# Side-chain swaps in a nanobody against a tetratricopeptide repeat protein

The starting design was a nanobody (VHH) that could not be placed with any confidence on its target, a tetratricopeptide repeat protein from Actinomycetes.

Starting nanobody: EVQLVESGGGLVQPGRSLTLSCAASGFLISDYAMGWYRQAPGKQRELVAAIKGEFTYYADSVKGRFTISRDNAKNSIYLQMNSLRPEDTALYYCAALNISDVRPKYWGQGTQVTVSS

Target: MALNNLGGALQSLRRFAGAIDAHGRAAITHRRLGDHHREAMALNNLGVALRAVGRFDEAIEALTQAAAIHRELGDPYGEGQAVWNIAAVHNTRWLRQQFRTRPHSAP

Nothing was tested at the bench; all structures and effects on binding were computed. Residues are numbered sequentially along each chain, without an antibody numbering scheme. Each design was built from and compared with the best one so far, called the reference.

## K52->A

The CDR2 swap K52->A was predicted to improve binding and became the reference. The nanobody now took a defined position, with A52 against A87 and N91 on a target helix. Such a close approach probably left little room for a long, charged lysine.

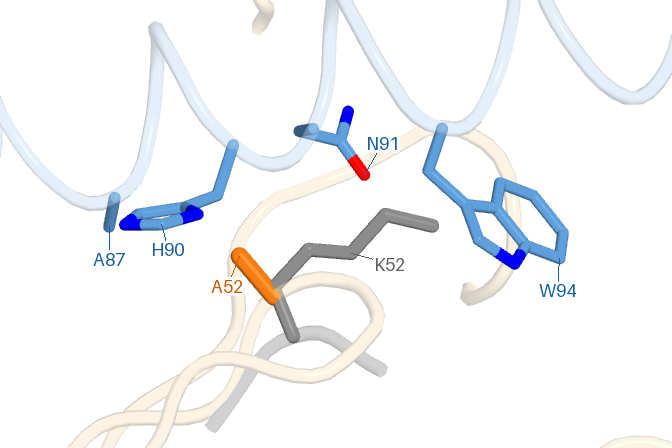
K52->A near target A87, H90, N91 and W94, with the old side chain gray, the new one orange and target residues blue. Throughout, dashed lines are the polar contacts of just the one model drawn; the text counts only contacts that most of the models share.

## S30->P

S30->P, in CDR1, left predicted binding essentially unchanged and was not kept. Serine had grazed target N91, W94 and L95, whereas proline rested against W94. Binder I99 also exchanged target N91 for T92, so contacts seem to have been redistributed without net gain.

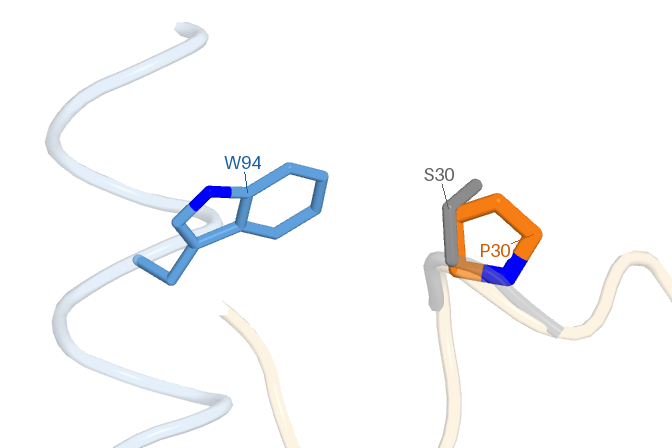
S30->P beside target W94.

## Y57->V/I99->L

The calculation strongly disfavored Y57->V/I99->L, and no reliable placement remained. In the reference, Y57 of CDR2 lay against target V83, while I99 of CDR3 contacted target N91 and L95 and hydrogen-bonded through its backbone to R51. Both replacements were hydrophobic, suggesting that size or shape mattered, but their effects could not be separated.

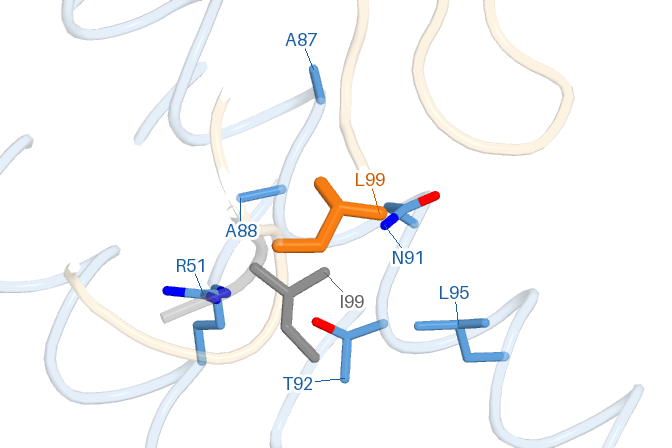
I99->L, with the variant laid onto the earlier pose, among target R51, A87, A88, N91, T92 and L95.

## S30->T/Y57->L

S30->T/Y57->L was a much poorer predicted binder, again with an uncertain position. Binder S30 had only skimmed the target, so the loss of the tyrosine ring over target V83 was the likelier cause, although threonine could have contributed.

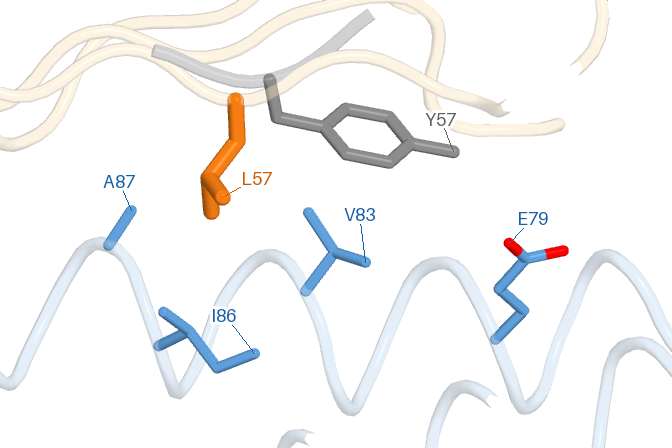
Y57->L with target E79, V83, I86 and A87.

## F55->W/Y57->V/I99->V

Together, F55->W/Y57->V/I99->V were predicted to impair binding severely. F55, in CDR2, had covered target I86, A87 and H90, next to the contact between binder Y57 and target V83. Enlarging one ring, removing the other and shortening I99 left no dependable pose, and no single swap could be blamed.

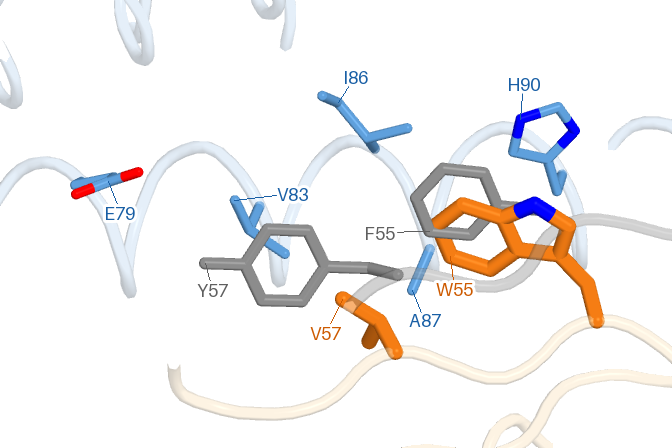
F55->W/Y57->V with target E79, V83, I86, A87 and H90.

## G53->R/E54->G

The CDR2 pair G53->R/E54->G was favored by the calculation and carried forward. Where glycine had only brushed target N91 and W94, R53 lay against W94, an arrangement that suits arginine's long chain and flat, cationic tip. E54 had lacked a steady partner, and G54 lightly touched target H90. Binder F55 gained target V83, while binder A33 and V102 lost target A87 and V48, respectively. The tryptophan contact was a plausible source of the gain, but neither swap was tried alone.

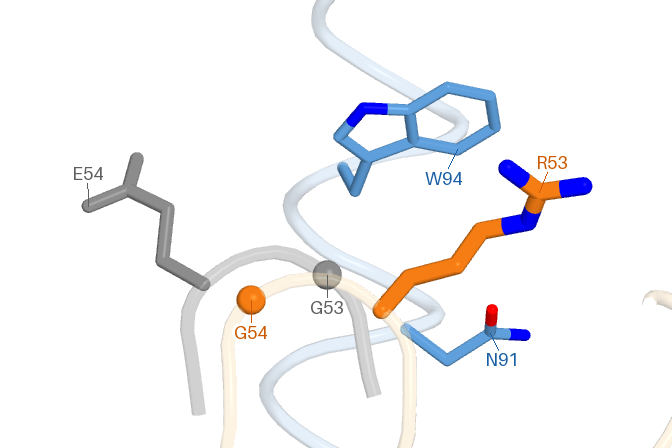
G53->R/E54->G near target N91 and W94.

## M34->W/G35->Y/F55->R

Predicted binding was greatly impaired by M34->W/G35->Y/F55->R, and the nanobody adopted a different pose. M34 and G35 of CDR1 had both grazed target W84. Afterward, W34 had no steady contact, and Y35 occupied target V83 and A87, part of the patch formerly under F55. R55 lay instead on target P76. Added bulk in CDR1, a charge at position 55, or both may have driven the rearrangement.

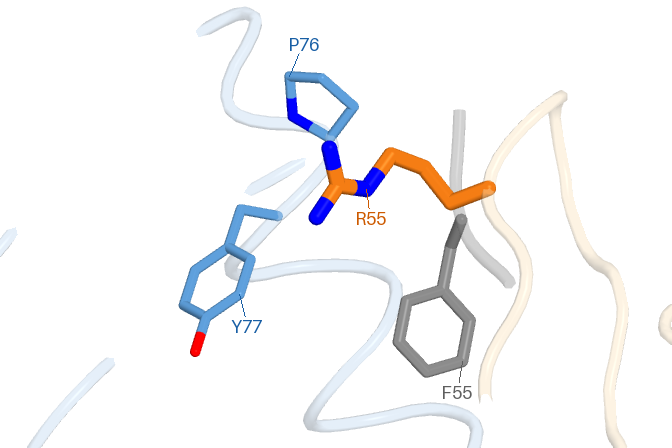
F55->R near target P76 and Y77, with the old binder laid onto the new pose.

## M34->L/F55->R

M34->L/F55->R was heavily disfavored by the calculation and could not be placed reliably. The swap at 34 was conservative and affected a marginal contact with target W84. Suspicion therefore fell on the arginine, whose charge would poorly match the largely nonpolar target patch of V83, I86, A87 and H90.

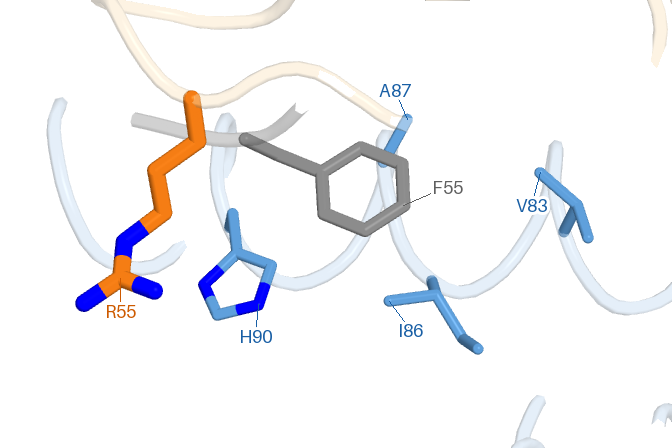
F55->R with target V83, I86, A87 and H90.

## L28->T/I99->Y/D101->G

L28->T/I99->Y/D101->G gave a better predicted binder, which became the reference. I99 had contacted target N91, and the broader tyrosine extended this contact to A87 and A88, whose small side chains can let a ring lie close to the helix. Positions 28 in CDR1 and 101 in CDR3 had no stable target contact before or after. Y99 was thus the most visible explanation, though indirect effects of the other swaps on the loops remained possible.

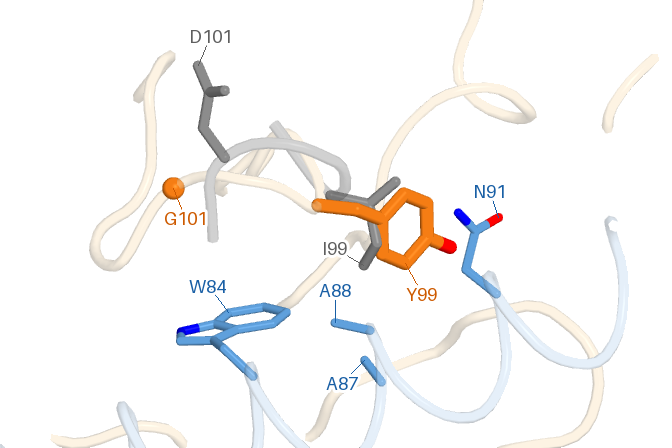
I99->Y/D101->G with target W84, A87, A88 and N91.

## A33->V/V102->N/R103->G

The calculation disfavored A33->V/V102->N/R103->G. In CDR1, V33 kept alanine's contact with target W84 and added A87 and A88. In CDR3, V102 and R103 had only skimmed target Q81 and Y77. Now N102 hydrogen-bonded to target N44 and N85 and leaned on V48, and the G103 backbone bonded to N85. However, binder Y37 lost its hydrogen bond to target W84, and binder Y99 left target A87. The new contacts apparently did not make up for disturbing the established ones.

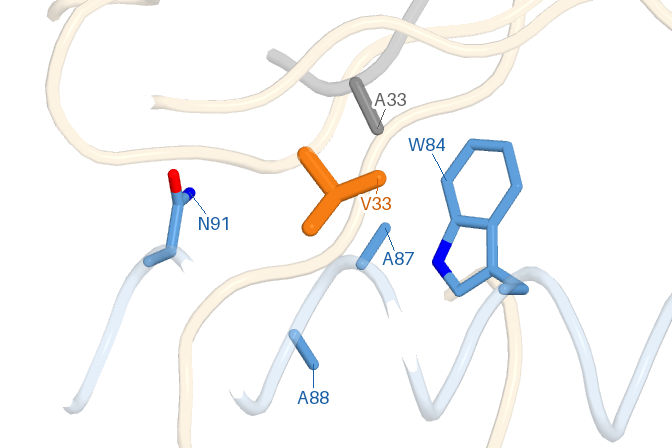
A33->V among target W84, A87, A88 and N91.

## Y57->K

On its own, Y57->K was predicted to impair binding sharply. In the reference, tyrosine both rested on target V83 and hydrogen-bonded to E79. Lysine retained the V83 contact but lost the bond, despite a charge complementary to glutamate. The pose shifted, separating binder Q44, D60 and Y99 from target P76, R71 and A87, respectively. The site appeared to need a rigid ring that holds a hydroxyl in place, consistent with the earlier valine and leucine designs.

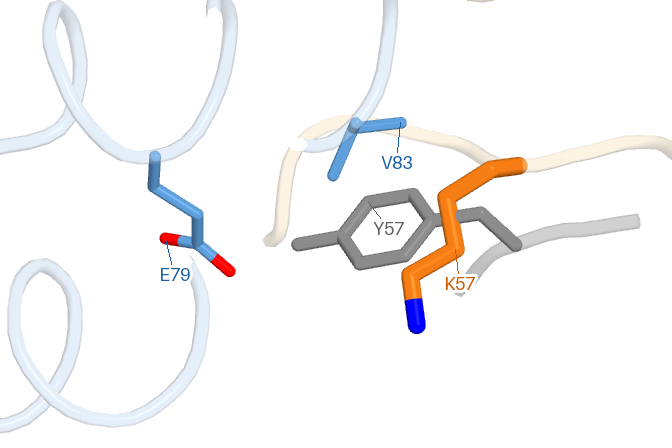
Y57->K beside target E79 and V83.

## A33->L

A33->L produced a far poorer predicted binder. Leucine kept the contact with target W84 and added A87, so the contacts alone did not explain the drop. Crowding against the helix was a reasonable inference, and would also fit the earlier design carrying V33.

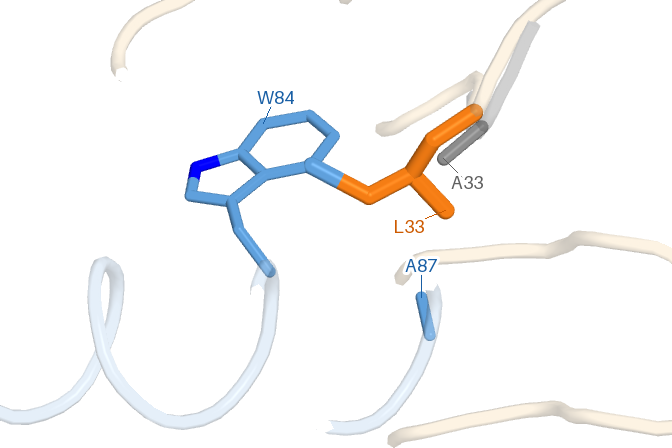
A33->L beside target W84 and A87.

## R103->G

The calculation was indifferent to R103->G, and the reference was retained. Arginine had made only glancing contact with target Y77, and glycine made none that persisted. This swap was therefore unlikely to have caused the decline seen with A33->V/V102->N/R103->G.

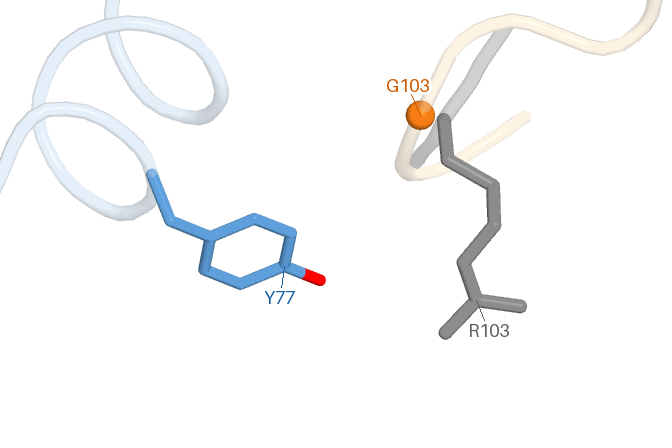
R103->G near target Y77.

## Y57->L/R103->M

With Y57->L/R103->M, predicted binding was severely impaired and the pose became uncertain. Since position 103 had tolerated losing its side chain, the likely cause was L57, which could neither hydrogen-bond to target E79 through its side chain nor present a ring to V83.

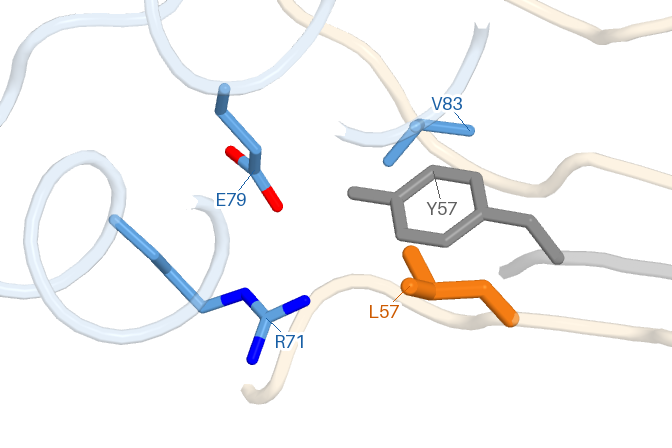
Y57->L with target R71, E79 and V83.

## Y99->A/V102->T/K105->S

The CDR3 design Y99->A/V102->T/K105->S was a poorer predicted binder. Tyrosine's coverage of target A87, A88 and N91 disappeared, and in a shifted pose the backbones of binder A99 and G101 hydrogen-bonded to target R51. Position 102 traded a faint contact with target Q81 for faint ones with R51 and N85, while 105 stayed unengaged. Binder Q44, A50 and D60 lost target P76, W84 and R71, respectively. Removal of the ring probably mattered most, though it was not isolated.

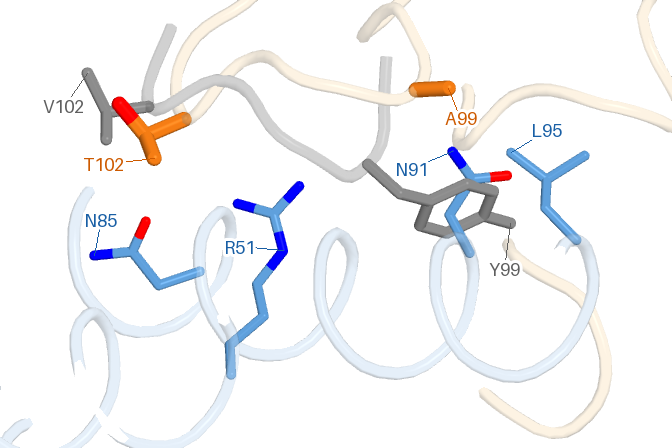
Y99->A/V102->T with target R51, N85, N91 and L95, the old binder laid onto the new pose.

## L97->G/V102->N

L97->G/V102->N, also in CDR3, was neither favored nor disfavored by the calculation and was not adopted. Leucine had pressed against target W84, which glycine scarcely reached, while N102 settled onto target Q81 and hydrogen-bonded to N44 and N85. Binder A33 and A52 gained target A87, and the binder D31 backbone bonded to target N91. In exchange, binder Y37 lost its hydrogen bond to W84, and binder L47 and Q44 parted from target W84 and P76. Gains and losses may have cancelled.

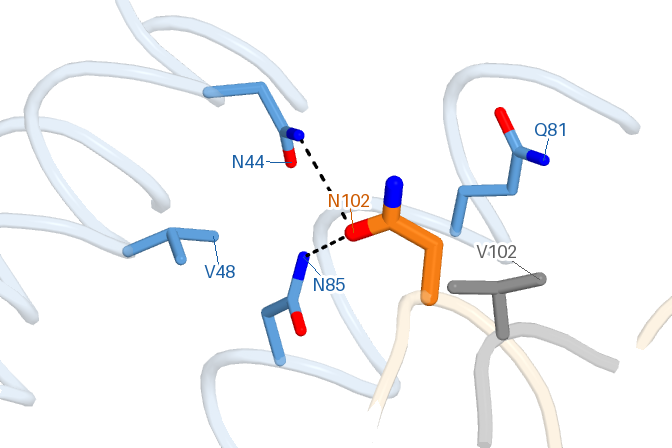
V102->N among target N44, V48, Q81 and N85.

## F55->T

The single swap F55->T was strongly disfavored by the calculation. Threonine reached only target H90, giving up V83, I86 and A87, and binder Q44 and A50 lost target P76 and W84. A small polar side chain seemed unable to replace phenylalanine's broad nonpolar face.

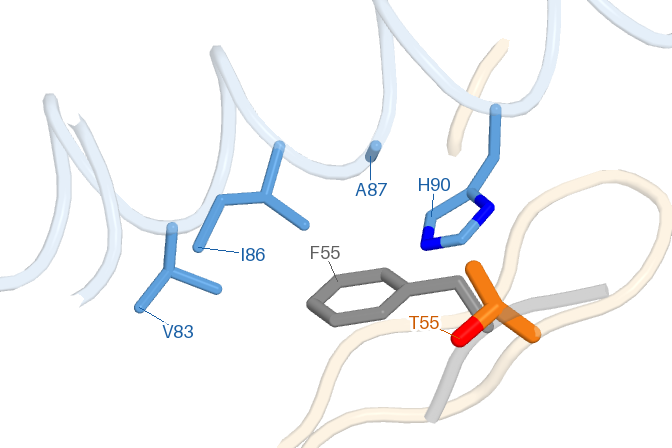
F55->T with target V83, I86, A87 and H90.

## The final design and what the target favors

The best design carried L28->T/K52->A/G53->R/E54->G/I99->Y/D101->G. It was a far better predicted binder than the start, although its interface was modelled with only moderate confidence.

Final nanobody: EVQLVESGGGLVQPGRSLTLSCAASGFTISDYAMGWYRQAPGKQRELVAAIARGFTYYADSVKGRFTISRDNAKNSIYLQMNSLRPEDTALYYCAALNYSGVRPKYWGQGTQVTVSS

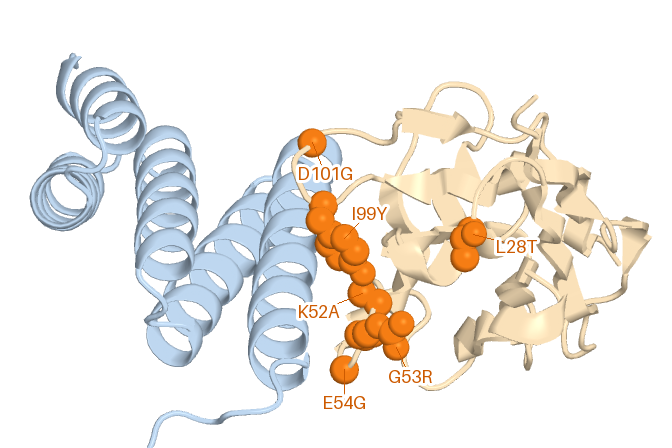
The whole final complex, with the target pale blue, the binder pale orange and side chains that differ from the start as orange spheres.

The predictions favored a binder that covered the mostly helical target surface around V83, W84 and A87. Target W84 was surrounded by binder A33, A50 and L97 and by framework Y37 and L47, with Y37 supplying a hydrogen bond. At the edge, framework Q44 rested on target P76, and framework D60 formed a salt bridge with target R71.

Along the helix, the calculation preferred aromatic binder residues: phenylalanine at 55 over target V83, I86, A87 and H90, tyrosine at 57 spanning target V83 and E79, and probably tyrosine at 99 over target A87, A88 and N91. It favored small alanines at binder positions 33 and 52, and arginine at 53 against target W94 when paired with glycine at 54. The changes to avoid, on these predictions, were added bulk at 33, lysine at 52, and replacement of the rings at 55 and 57 with smaller or charged side chains. Binder positions 30 and 103 appeared more tolerant, and extra CDR3 hydrogen bonds brought no predicted gain when contacts around target W84 were lost alongside them.